Mutations in a nanobody directed at a Myb-like domain-containing protein

The site on this target, a Myb-like domain-containing protein from Pleurodeles waltl, posed a problem of mixed chemistry. Its helices and loops placed proline, leucine and alanine among glutamates, arginines and histidines, so a binder had to cover nonpolar surface while accommodating both signs of charge. All structures and binding outcomes described here were computed predictions, not measurements.

Target sequence, possibly a single domain of the protein: MDVPRGAGERAPAFTQEELEKLVEGVLPLYGRLYGRPEVQVSTHQRRAHWHAIAKEVWTLGVYNRQSTHCRKRWEDRRRWARKITEALLGKSSQSGRGDRRALTPLMRRILAVAYPDMDGRLKATQQSQGGTHRPYFCLEG

Starting nanobody (VHH): EVQLVESGGGLVQAGGSLRLSCVASGITVSTSALAWYRQPPGNERDWVATIFKSITIYADSVKGRFTVSRDNAKNTLYLQMNSLEPEDTATYYCWDEVRGIWGQGTLVTVSS

This is the structural model for those sequences.
């Protein structure tokens, strides 16, 4: 028995390219959306920023996302980055290289902007754990 | 280090035009998230326009009258202001979001 199409009428999942475009649109505007009162814009103006971000994501031509869905997806990614980092700092994550790879470079950029205290704590933990520092082939000089 | 220097302010009649400049050093204007804000006399600072990559957004009060643009060779951000009104009187500031840096401001006075 075929599943009715109505159950699957929601927008398709964001592709990795769309997620990258979304995050790259949000991070440079973070203060206007979520930051201090001196730079924060009004609720109406925030909607204008989200519409512009959604249009930027649409330049990929994958799917014409509503601005509210872009905002929700961003907030989900920000929440995920926070939760993964909390697990790493609390040592509740699985050990090994897989755990470090669960926090993607994109998520690390989110942390640096949205949760700078947690980002700093994570970096301090990585510097003190193992005592290894950088691999030799990555030394710059 | 990063510096933003605004210029181009002055006295202009209502209906007139002005172009403000924000010369940047220590950052690349073409890849930076930048904005124009203004502070009317006796009032709080208000957002005017945002530019980053293909994103350009204007406050409703200036939409259709103001245009933001860049000159990458001069590493300069512009604000073209047309059809100026007395309510546009303010000190105008350039803002770099990522570094949290303001310029010194340039005063625009629109006389009726």
């Amino acid at each position: 028995m075929d599943v009715p199409r109505g159950a699957g009428e929601r927008a398709p999942a964001f592709t990795q390219e769309e997620l990258e475009k979304l995050v790259e649109g949000v991070l440079p505007l973070y203060g206007r959306l979520y930051g201090r009162p001196e730079v924060q814009v009004s609720t109406h103006q925030r909607r204008a920023h989200w519409h512009a971000i959604a249009k930027e994501v649409w330049t990929l031509g994958v799917y014409n996302r509503q601005s509210t869905h872009c905002r929700k997806r961003w907030e989900d990614r920000r929440r995920w980055a926070r939760k993964i980092t909390e697990a790493l700092l609390g040592k509740s994550s699985q050990s090994g290289r897989g755990d470090r790879r669960a926090l993607t470079p994109l998520m690390r950029r989110i942390l640096a902007v949205a949760y700078p205290d947690m980002d700093g704590r994570l970096k301090a933990t990585q510097q003190s754990q193992g005592g290894t520092h950088r691999p030799y082939f990555c030394l710059e000089g | 280090e990063v510096q933003l220097v605004e210029s181009g302010g002055g006295l202009v009649q209502a209906g007139g035009s002005l172009r403000l400049s924000c010369v940047a050093s220590g950052i690349t204007v073409s890849t930076s998230a930048l904005a124009w804000y203004r502070q009317p006399p006796g009032n709080e600072r208000d957002w005017v326009a945002t530019i980053f990559k293909s994103i350009t957004i204007y406050a409703d009060s200036v939409k259709g009258r103001f245009t933001v643009s860049r000159d990458n060779a001069k590493n300069t951000l512009y604000l073209q202001m047309n059809s100026l009104e007395p309510e546009d009187t303010a000190t105008y500031y350039c803002w770099d979001e990522v570094r949290g840096i303001w310029g010194q401001g340039t005063l625009v006075t629109v006389s009726s």

Residues are numbered sequentially along each chain, without an antibody numbering scheme, and belong to the binder unless assigned to the target. Each variant was made from, and compared with, the best design up to that point, called the parent sequence.

Variant 1. K53G and I55M altered CDR2, where Lys53 had formed a salt bridge with target Glu24 and Ile55 had rested against target Glu56. The variant was predicted to bind worse and was dropped. It had no reliable modelled pose. Losing the charge pair or replacing a branched side chain with a flexible one could each have been responsible.

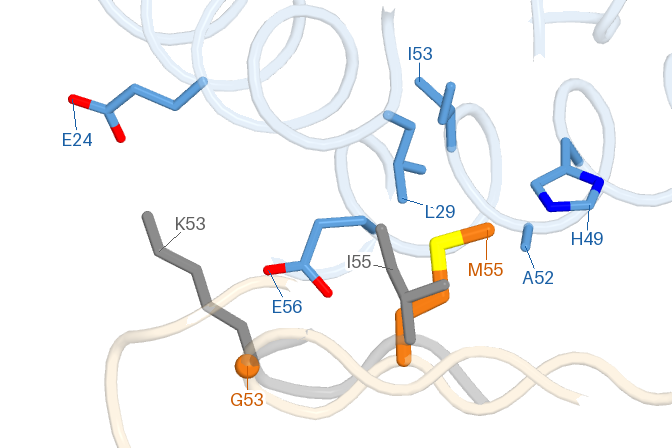
K53G and I55M laid onto the parent pose near target Glu24 and Glu56, with old side chains in gray, new ones in orange and target residues in blue. In every panel, a dashed line is a polar contact in that particular model; the text goes by what most predictions agree on, which may be fewer bonds.

Variant 2. L34E replaced a CDR1 leucine that grazed target Arg32, and F52R a CDR2 phenylalanine lying against target Pro28. In silico, the pair lowered affinity and was discarded. No dependable complex emerged. Arginine may have suited the nonpolar proline poorly, and position 34 usually faces the nanobody core, where a charge is costly.

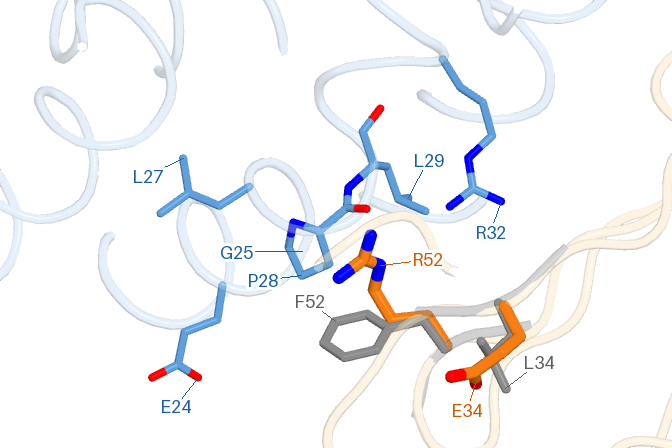
L34E and F52R laid onto the parent pose near target Pro28, Leu29 and Arg32.

Variant 3. A35K, F52I and I57L were introduced together. Ala35 in CDR1 had brushed target Arg32, Phe52 had covered target Pro28, and Ile57 in CDR2 had packed against target Ala48, His49 and Ala52. The change was predicted to hurt binding and was not retained. The binder could not be placed with confidence. Lysine near the target arginine was a plausible liability, although either hydrophobic exchange could also have contributed.

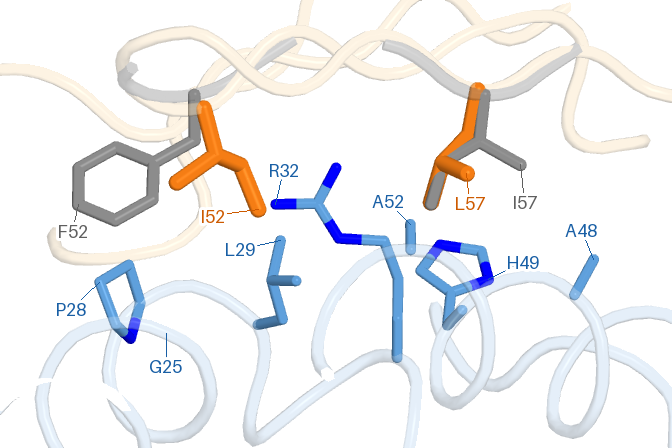
F52I and I57L laid onto the parent pose near target Pro28, Ala48, His49 and Ala52.

Variant 4. I57V alone removed a methyl group from the side chain facing target Ala48, His49 and Ala52. The variant was expected to bind far more tightly and became the parent sequence. Val57 kept contact with target Ala48 and His49 only. Framework Tyr37 moved its hydrogen bond from the backbone of target Val39 to target Arg32, and framework Trp47 left target Val41. Thr50 in CDR2 lost its bond to target Arg32 but packed against target His49, while Phe52 reached target Leu29. The smaller side chain probably let the binder settle more favorably against the helix.

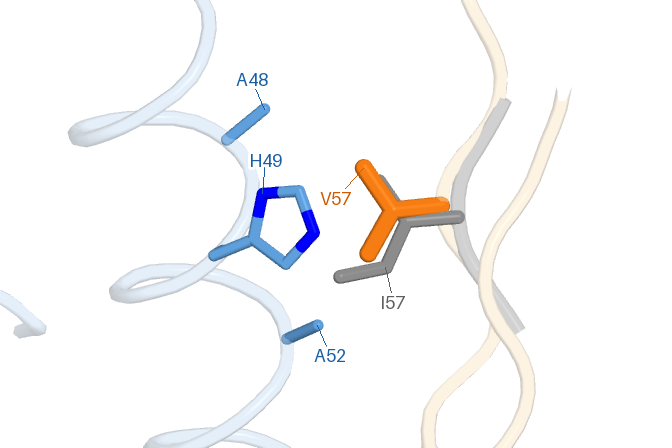
I57V beside target Ala48, His49 and Ala52.

Variant 5. S54K, I55L and E97D spanned CDR2 and CDR3. Ser54 had hydrogen-bonded to target Glu56, and Ile55 had contacted target Leu29, Ala52, Ile53 and Glu56. Glu97 had lain against target Leu29 and Arg32, its backbone bonded to target Arg36. Carrying these mutations, the binder was predicted to attach far less firmly and was set aside. Its placement was uncertain. Lysine may have been unable to replace serine's short-range bonding, and the other mutations altered shape and reach at well-engaged positions.

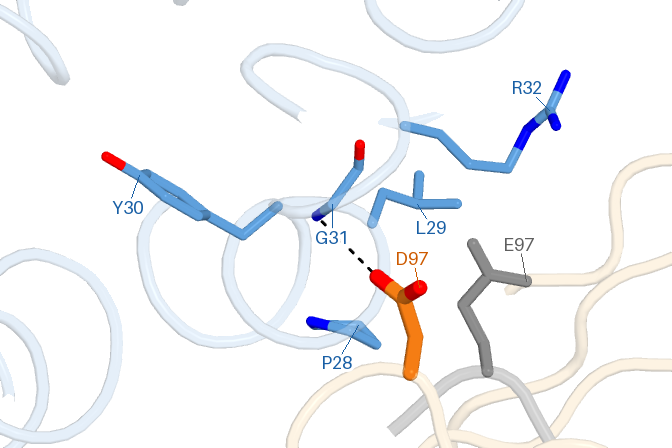
E97D beside target Pro28, Leu29, Gly31 and Arg32.

Variant 6. S54R and I55R put arginines in place of the serine bonded to target Glu56 and the isoleucine beside target Leu29 and Ile53. The variant was dropped, with much weaker predicted binding. No credible pose was found. Although arginine can pair with glutamate, such long, charged side chains probably fitted poorly against this partly nonpolar surface.

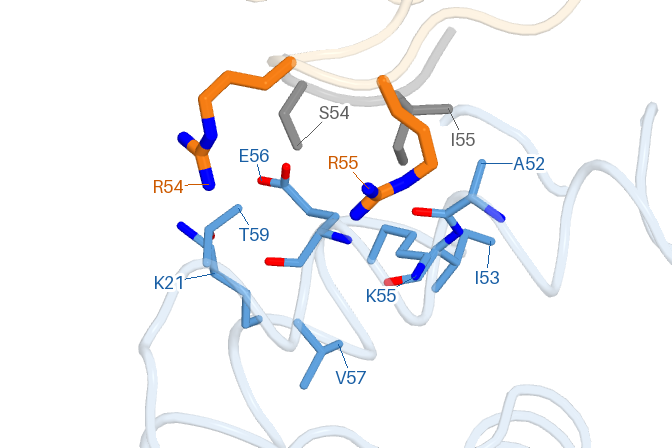
S54R and I55R laid onto the parent pose near target Ala52, Ile53, Lys55 and Glu56.

Variant 7. S30R, F52H and T56I were combined. Ser30 in CDR1 and Thr56 in CDR2 had made no persistent contact, whereas Phe52 had covered target Gly25, Pro28 and Leu29. In silico, the set raised affinity, and all three mutations were carried forward. His52 stayed on target Pro28 and hydrogen-bonded to the backbone of target Glu24. Ile56 skimmed target Ala52, and Arg30 remained unengaged. In CDR3, Trp95 gained contact with target Glu38, and Glu97 formed a salt bridge with target Arg32. The new polar interactions may have helped, but no mutation could be credited individually.

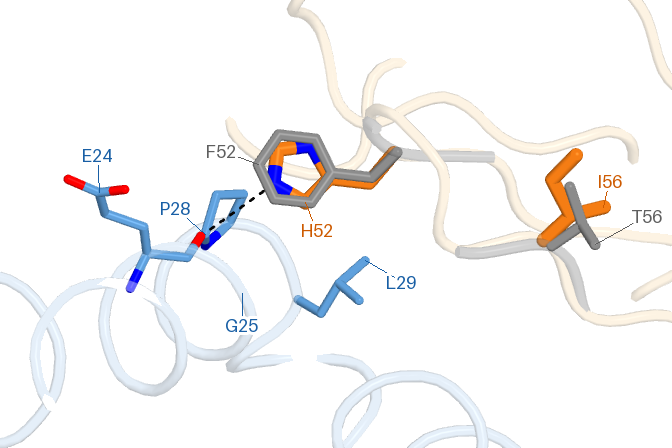
F52H and T56I, shown with target Glu24, Gly25, Pro28 and Leu29.

Variant 8. A33G removed the CDR1 methyl group that sat against target Pro28. The change was predicted to hurt binding severely and was rejected. Gly33 hardly reached the proline, Trp95 lost contact with target Arg36, and Glu97 lost contact with target Leu29. The methyl probably filled a small space at the interface, and glycine may also have loosened the loop.

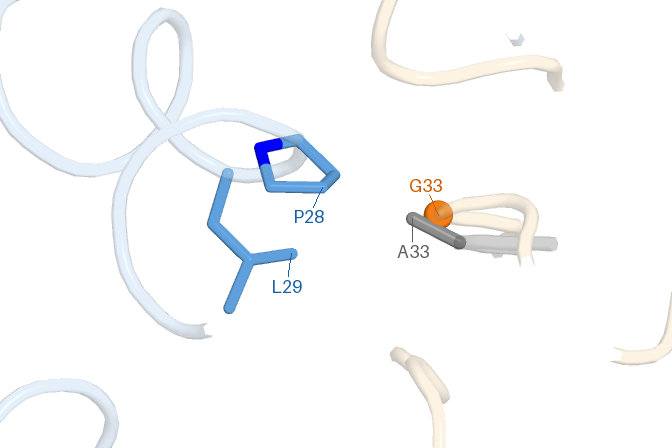
A33G beside target Pro28 and Leu29.

Variant 9. V98W and G100Q enlarged CDR3 residues that had, respectively, packed against target Pro28 and grazed target Arg36. The variant was expected to bind far less tightly than the parent sequence, which was retained. The binder shifted, with Trp98 meeting target Leu27 and Val113 and Gln100 finding no steady partner. Thr50 moved onto target Pro28 and Leu29, Tyr37 lost target Arg32 and Val39, and Trp47 lost target Gln45. The added bulk apparently gained new contacts at the expense of the framework's hold.

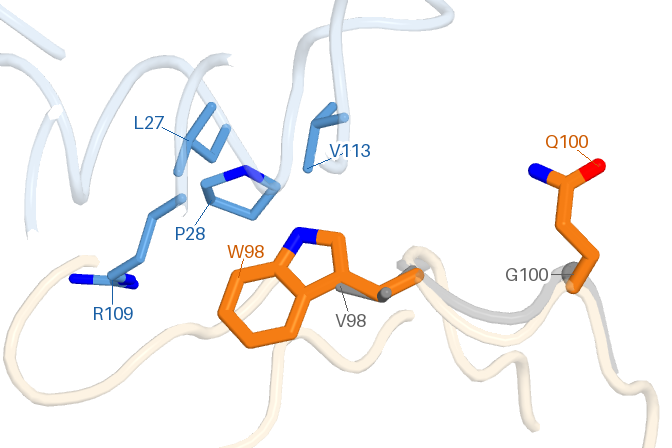
V98W and G100Q, with the parent laid onto the new pose, near target Leu27, Pro28, Arg109 and Val113.

Variant 10. I55R, V57H and V98A replaced three aliphatic residues. Ile55 had contacted target Leu29, Ala52, Ile53 and Glu56, Val57 had met target Ala48 and His49, and Val98 had met target Pro28. With these mutations, predicted attachment was far less firm, and the variant was abandoned. No pose could be trusted. Larger polar groups in CDR2 and a smaller side chain in CDR3 may each have spoiled nonpolar packing.

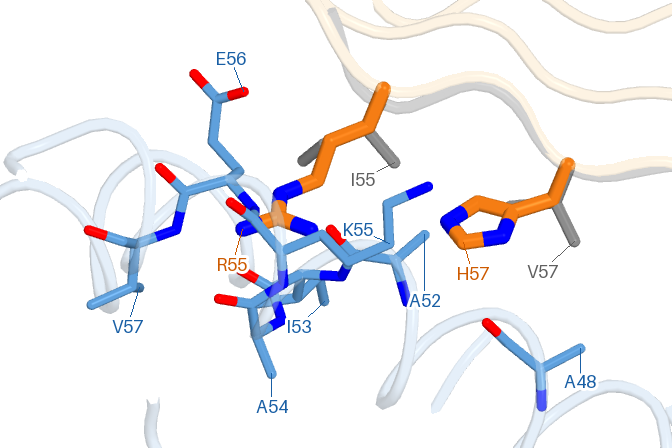
I55R and V57H laid onto the parent pose near target Ala48, Ala52, Ile53 and Glu56.

Variant 11. H52Y, I56L and G100S changed the histidine that engaged target Pro28 and the Glu24 backbone, along with residues lightly touching target Ala52 and Arg36, respectively. The prediction was neither gain nor loss, so the parent sequence stood. Tyr52 preserved the histidine's contacts and added target Leu29, Ser100 hydrogen-bonded to target Arg36, and Leu56 had no lasting contact. However, Trp95 left target Arg36, and Glu97 lost its salt bridge to target Arg32. These effects may have cancelled.

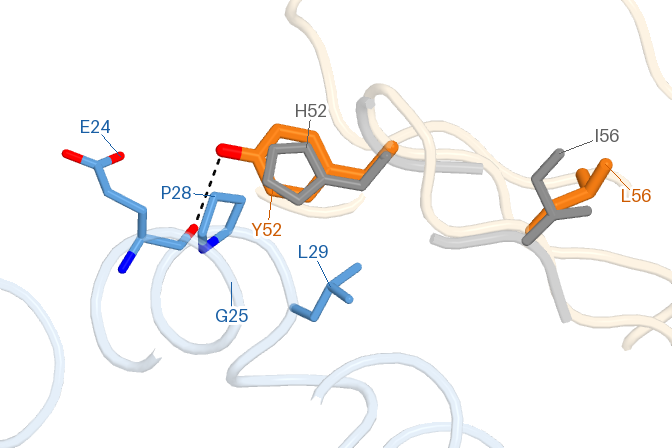
H52Y and I56L, shown with target Glu24, Gly25, Pro28 and Leu29.

Variant 12. T50A and E97L removed polar groups. Thr50 had packed against and hydrogen-bonded to target His49, while Glu97 had contacted target Leu29, Arg32 and Arg36, forming a salt bridge with that Arg32. In silico, affinity fell sharply, and the pair was discarded. The complex was poorly defined. Neither new side chain could hydrogen-bond, which may have left the target's histidine and arginine without suitable partners.

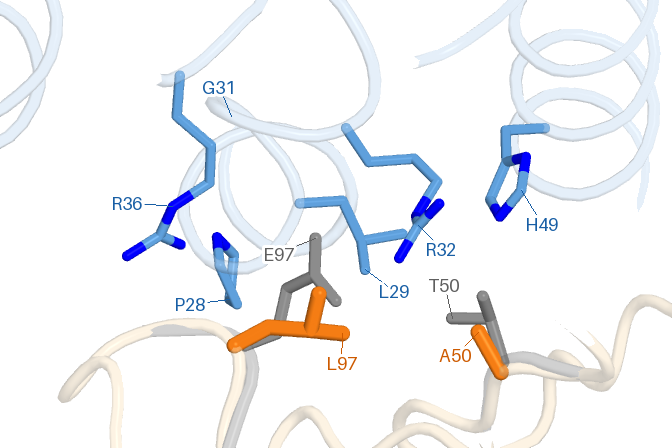
T50A and E97L laid onto the parent pose near target Leu29, Arg32, Arg36 and His49.

Variant 13. H52D, E97D and V98T altered the histidine bonded to the target Glu24 backbone, the glutamate paired with target Arg32 and the valine on target Pro28. The change was predicted to hurt binding greatly and was not kept. No convincing pose resulted. Possible causes included repulsion between Asp52 and target Glu24, the shorter reach of Asp97, and a hydroxyl facing the proline.

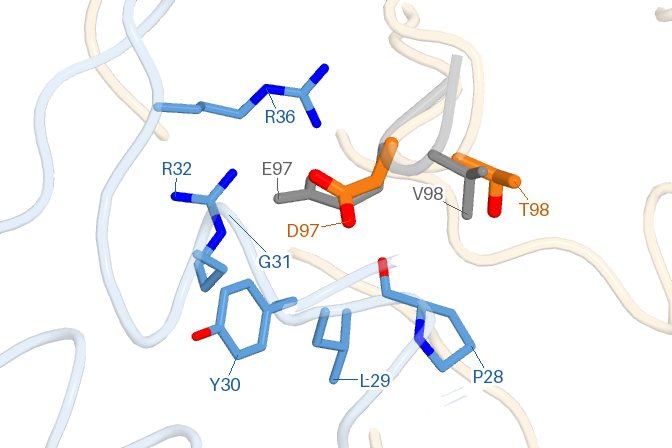
E97D and V98T laid onto the parent pose near target Pro28, Leu29, Arg32 and Arg36.

Variant 14. T50H alone replaced the threonine that touched and hydrogen-bonded to target His49. The variant was expected to bind much less tightly than the parent sequence and was rejected. Its orientation on the target was unreliable. Histidine can also hydrogen-bond, so the ring's size or geometry was the likelier difficulty.

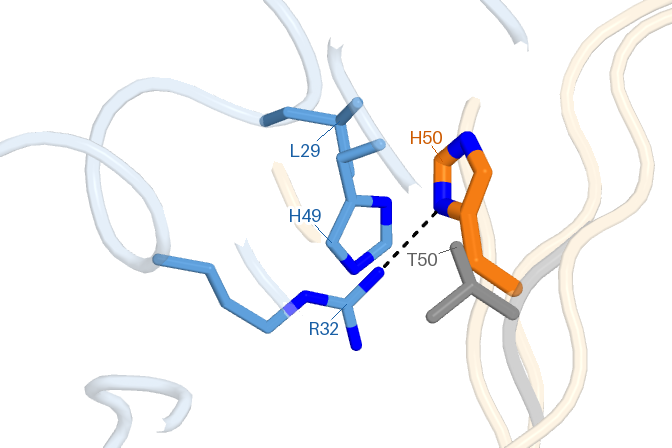
T50H beside target Leu29, Arg32 and His49.

Variant 15. I55M and E97D preserved hydrophobicity at the isoleucine facing target Leu29, Ala52, Ile53 and Glu56, and charge at the glutamate paired with target Arg32. Carrying both, the binder was predicted to attach far less firmly, and neither was adopted. No well-supported pose was obtained. Chemical class alone appeared insufficient at one or both positions.

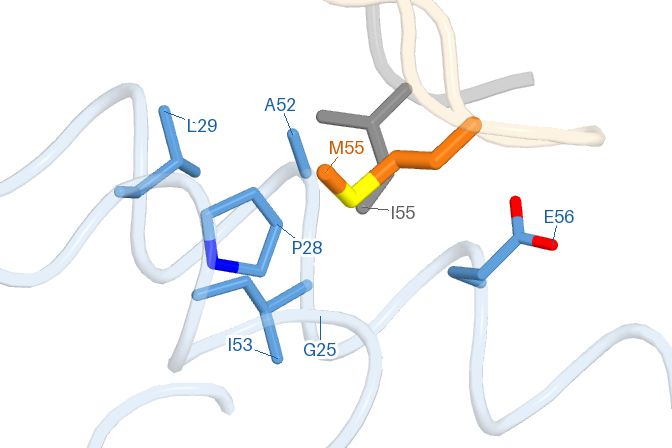
I55M beside target Leu29, Ala52, Ile53 and Glu56.

Variant 16. W95Q and V98I changed the CDR3 tryptophan lying against target Arg36 and Glu38 and the valine on target Pro28. The variant was dropped, its predicted binding being far worse. The model gave no secure placement. Glutamine lacked the broad aromatic face that had supported those long target side chains, though crowding by isoleucine could not be excluded.

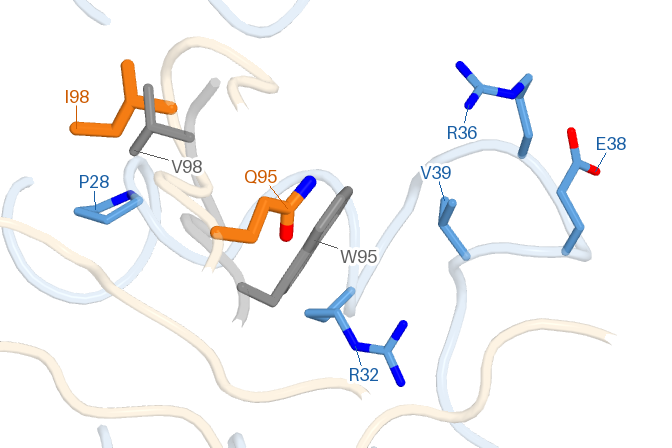
W95Q and V98I beside target Pro28, Arg36, Glu38 and Val39.

Variant 17. H52L and G100A replaced the histidine at target Glu24 and Pro28 and the glycine just touching target Arg36. In silico, the pair raised affinity and entered the parent sequence. Leu52 gave up the hydrogen bond but covered target Gly25, Pro28 and Leu29, and Ala100 packed against target Glu38. Ile55 and Glu97 lost contact with target Leu29, and the Glu97 salt bridge moved from target Arg32 to Arg36. Improved nonpolar packing was a plausible explanation, although the mutations were not tested separately.

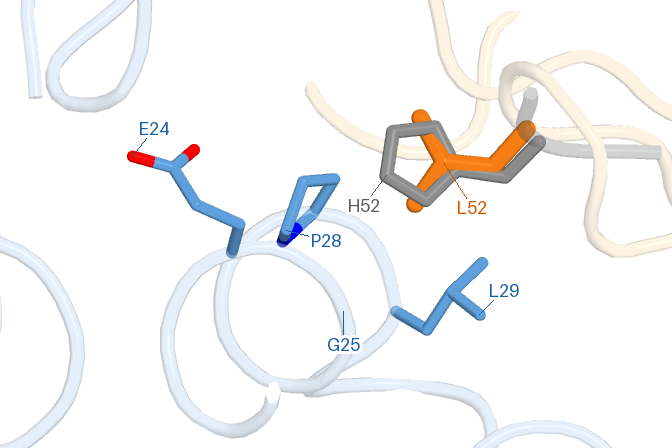
H52L beside target Glu24, Gly25, Pro28 and Leu29.

Variant 18. E97D and V98W modified adjacent CDR3 residues. Glu97 had bonded to the target Arg32 backbone and formed a salt bridge with target Arg36, while Val98 had rested on target Pro28. The change was predicted to hurt binding badly and was discarded. The binder shifted, and Asp97 bonded to the target Gly31 backbone. Both new residues made backbone hydrogen bonds to target Arg36, but the salt bridge was gone. Thr50 left target His49, Trp47 left target Gln45, and Trp98 reached target Val113. The resemblance to variant 9 suggested that tryptophan drove the displacement.

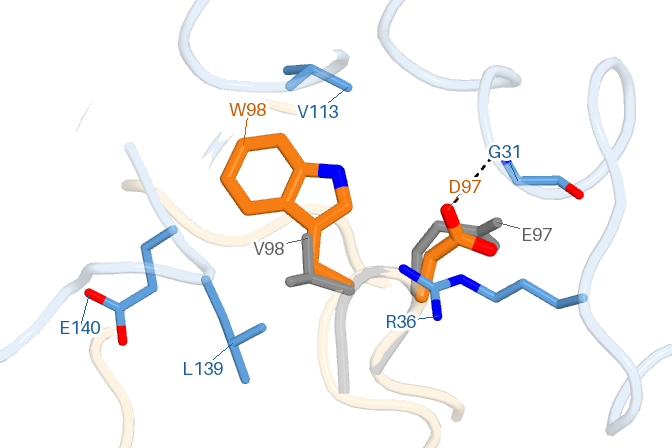
E97D and V98W, with the parent laid onto the new pose, near target Gly31, Arg36 and Val113.

The best design overall was variant 17, which differed from the start by S30R, F52L, T56I, I57V and G100A. It was predicted to bind far better than the starting nanobody, with a confidently modelled interface.

Final sequence: EVQLVESGGGLVQAGGSLRLSCVASGITVRTSALAWYRQPPGNERDWVATILKSIIVYADSVKGRFTVSRDNAKNTLYLQMNSLEPEDTATYYCWDEVRAIWGQGTLVTVSS

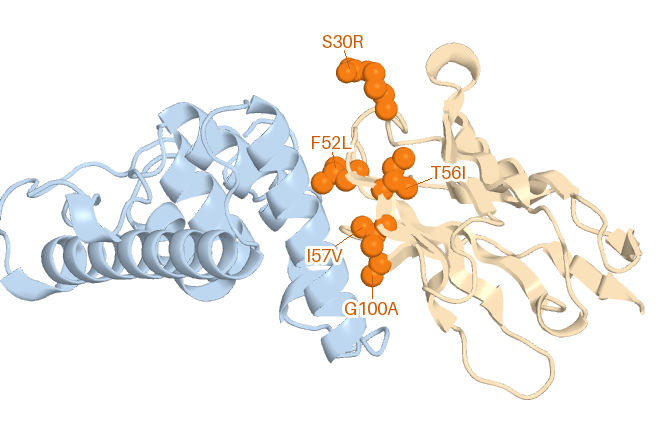
The final complex, with the target in pale blue, the binder in pale orange and side chains differing from the start as orange spheres.

For this target, the predictions favored compact nonpolar side chains around target Pro28: Ala33, Val98 and Leu52, with histidine or tyrosine also workable at 52. Along the helix from target His44 to Glu56, they favored valine over isoleucine at 57 and a small hydrogen-bonding threonine at 50, accompanied by Ser54, Ile55 and framework Trp47 and Asp60. The stretch from target Arg32 to Val39 was served by the charge and reach of Glu97, a small residue at 100, and aromatic Tyr37, Trp95 and framework Trp102.

The clearest mutations to avoid, each predicted to be harmful alone, were glycine at 33 and histidine at 50. The predictions also disfavored charged residues at 52 and 54 and any tested replacement of Ile55, Trp95, Glu97 or Val98, although these were only examined in combinations.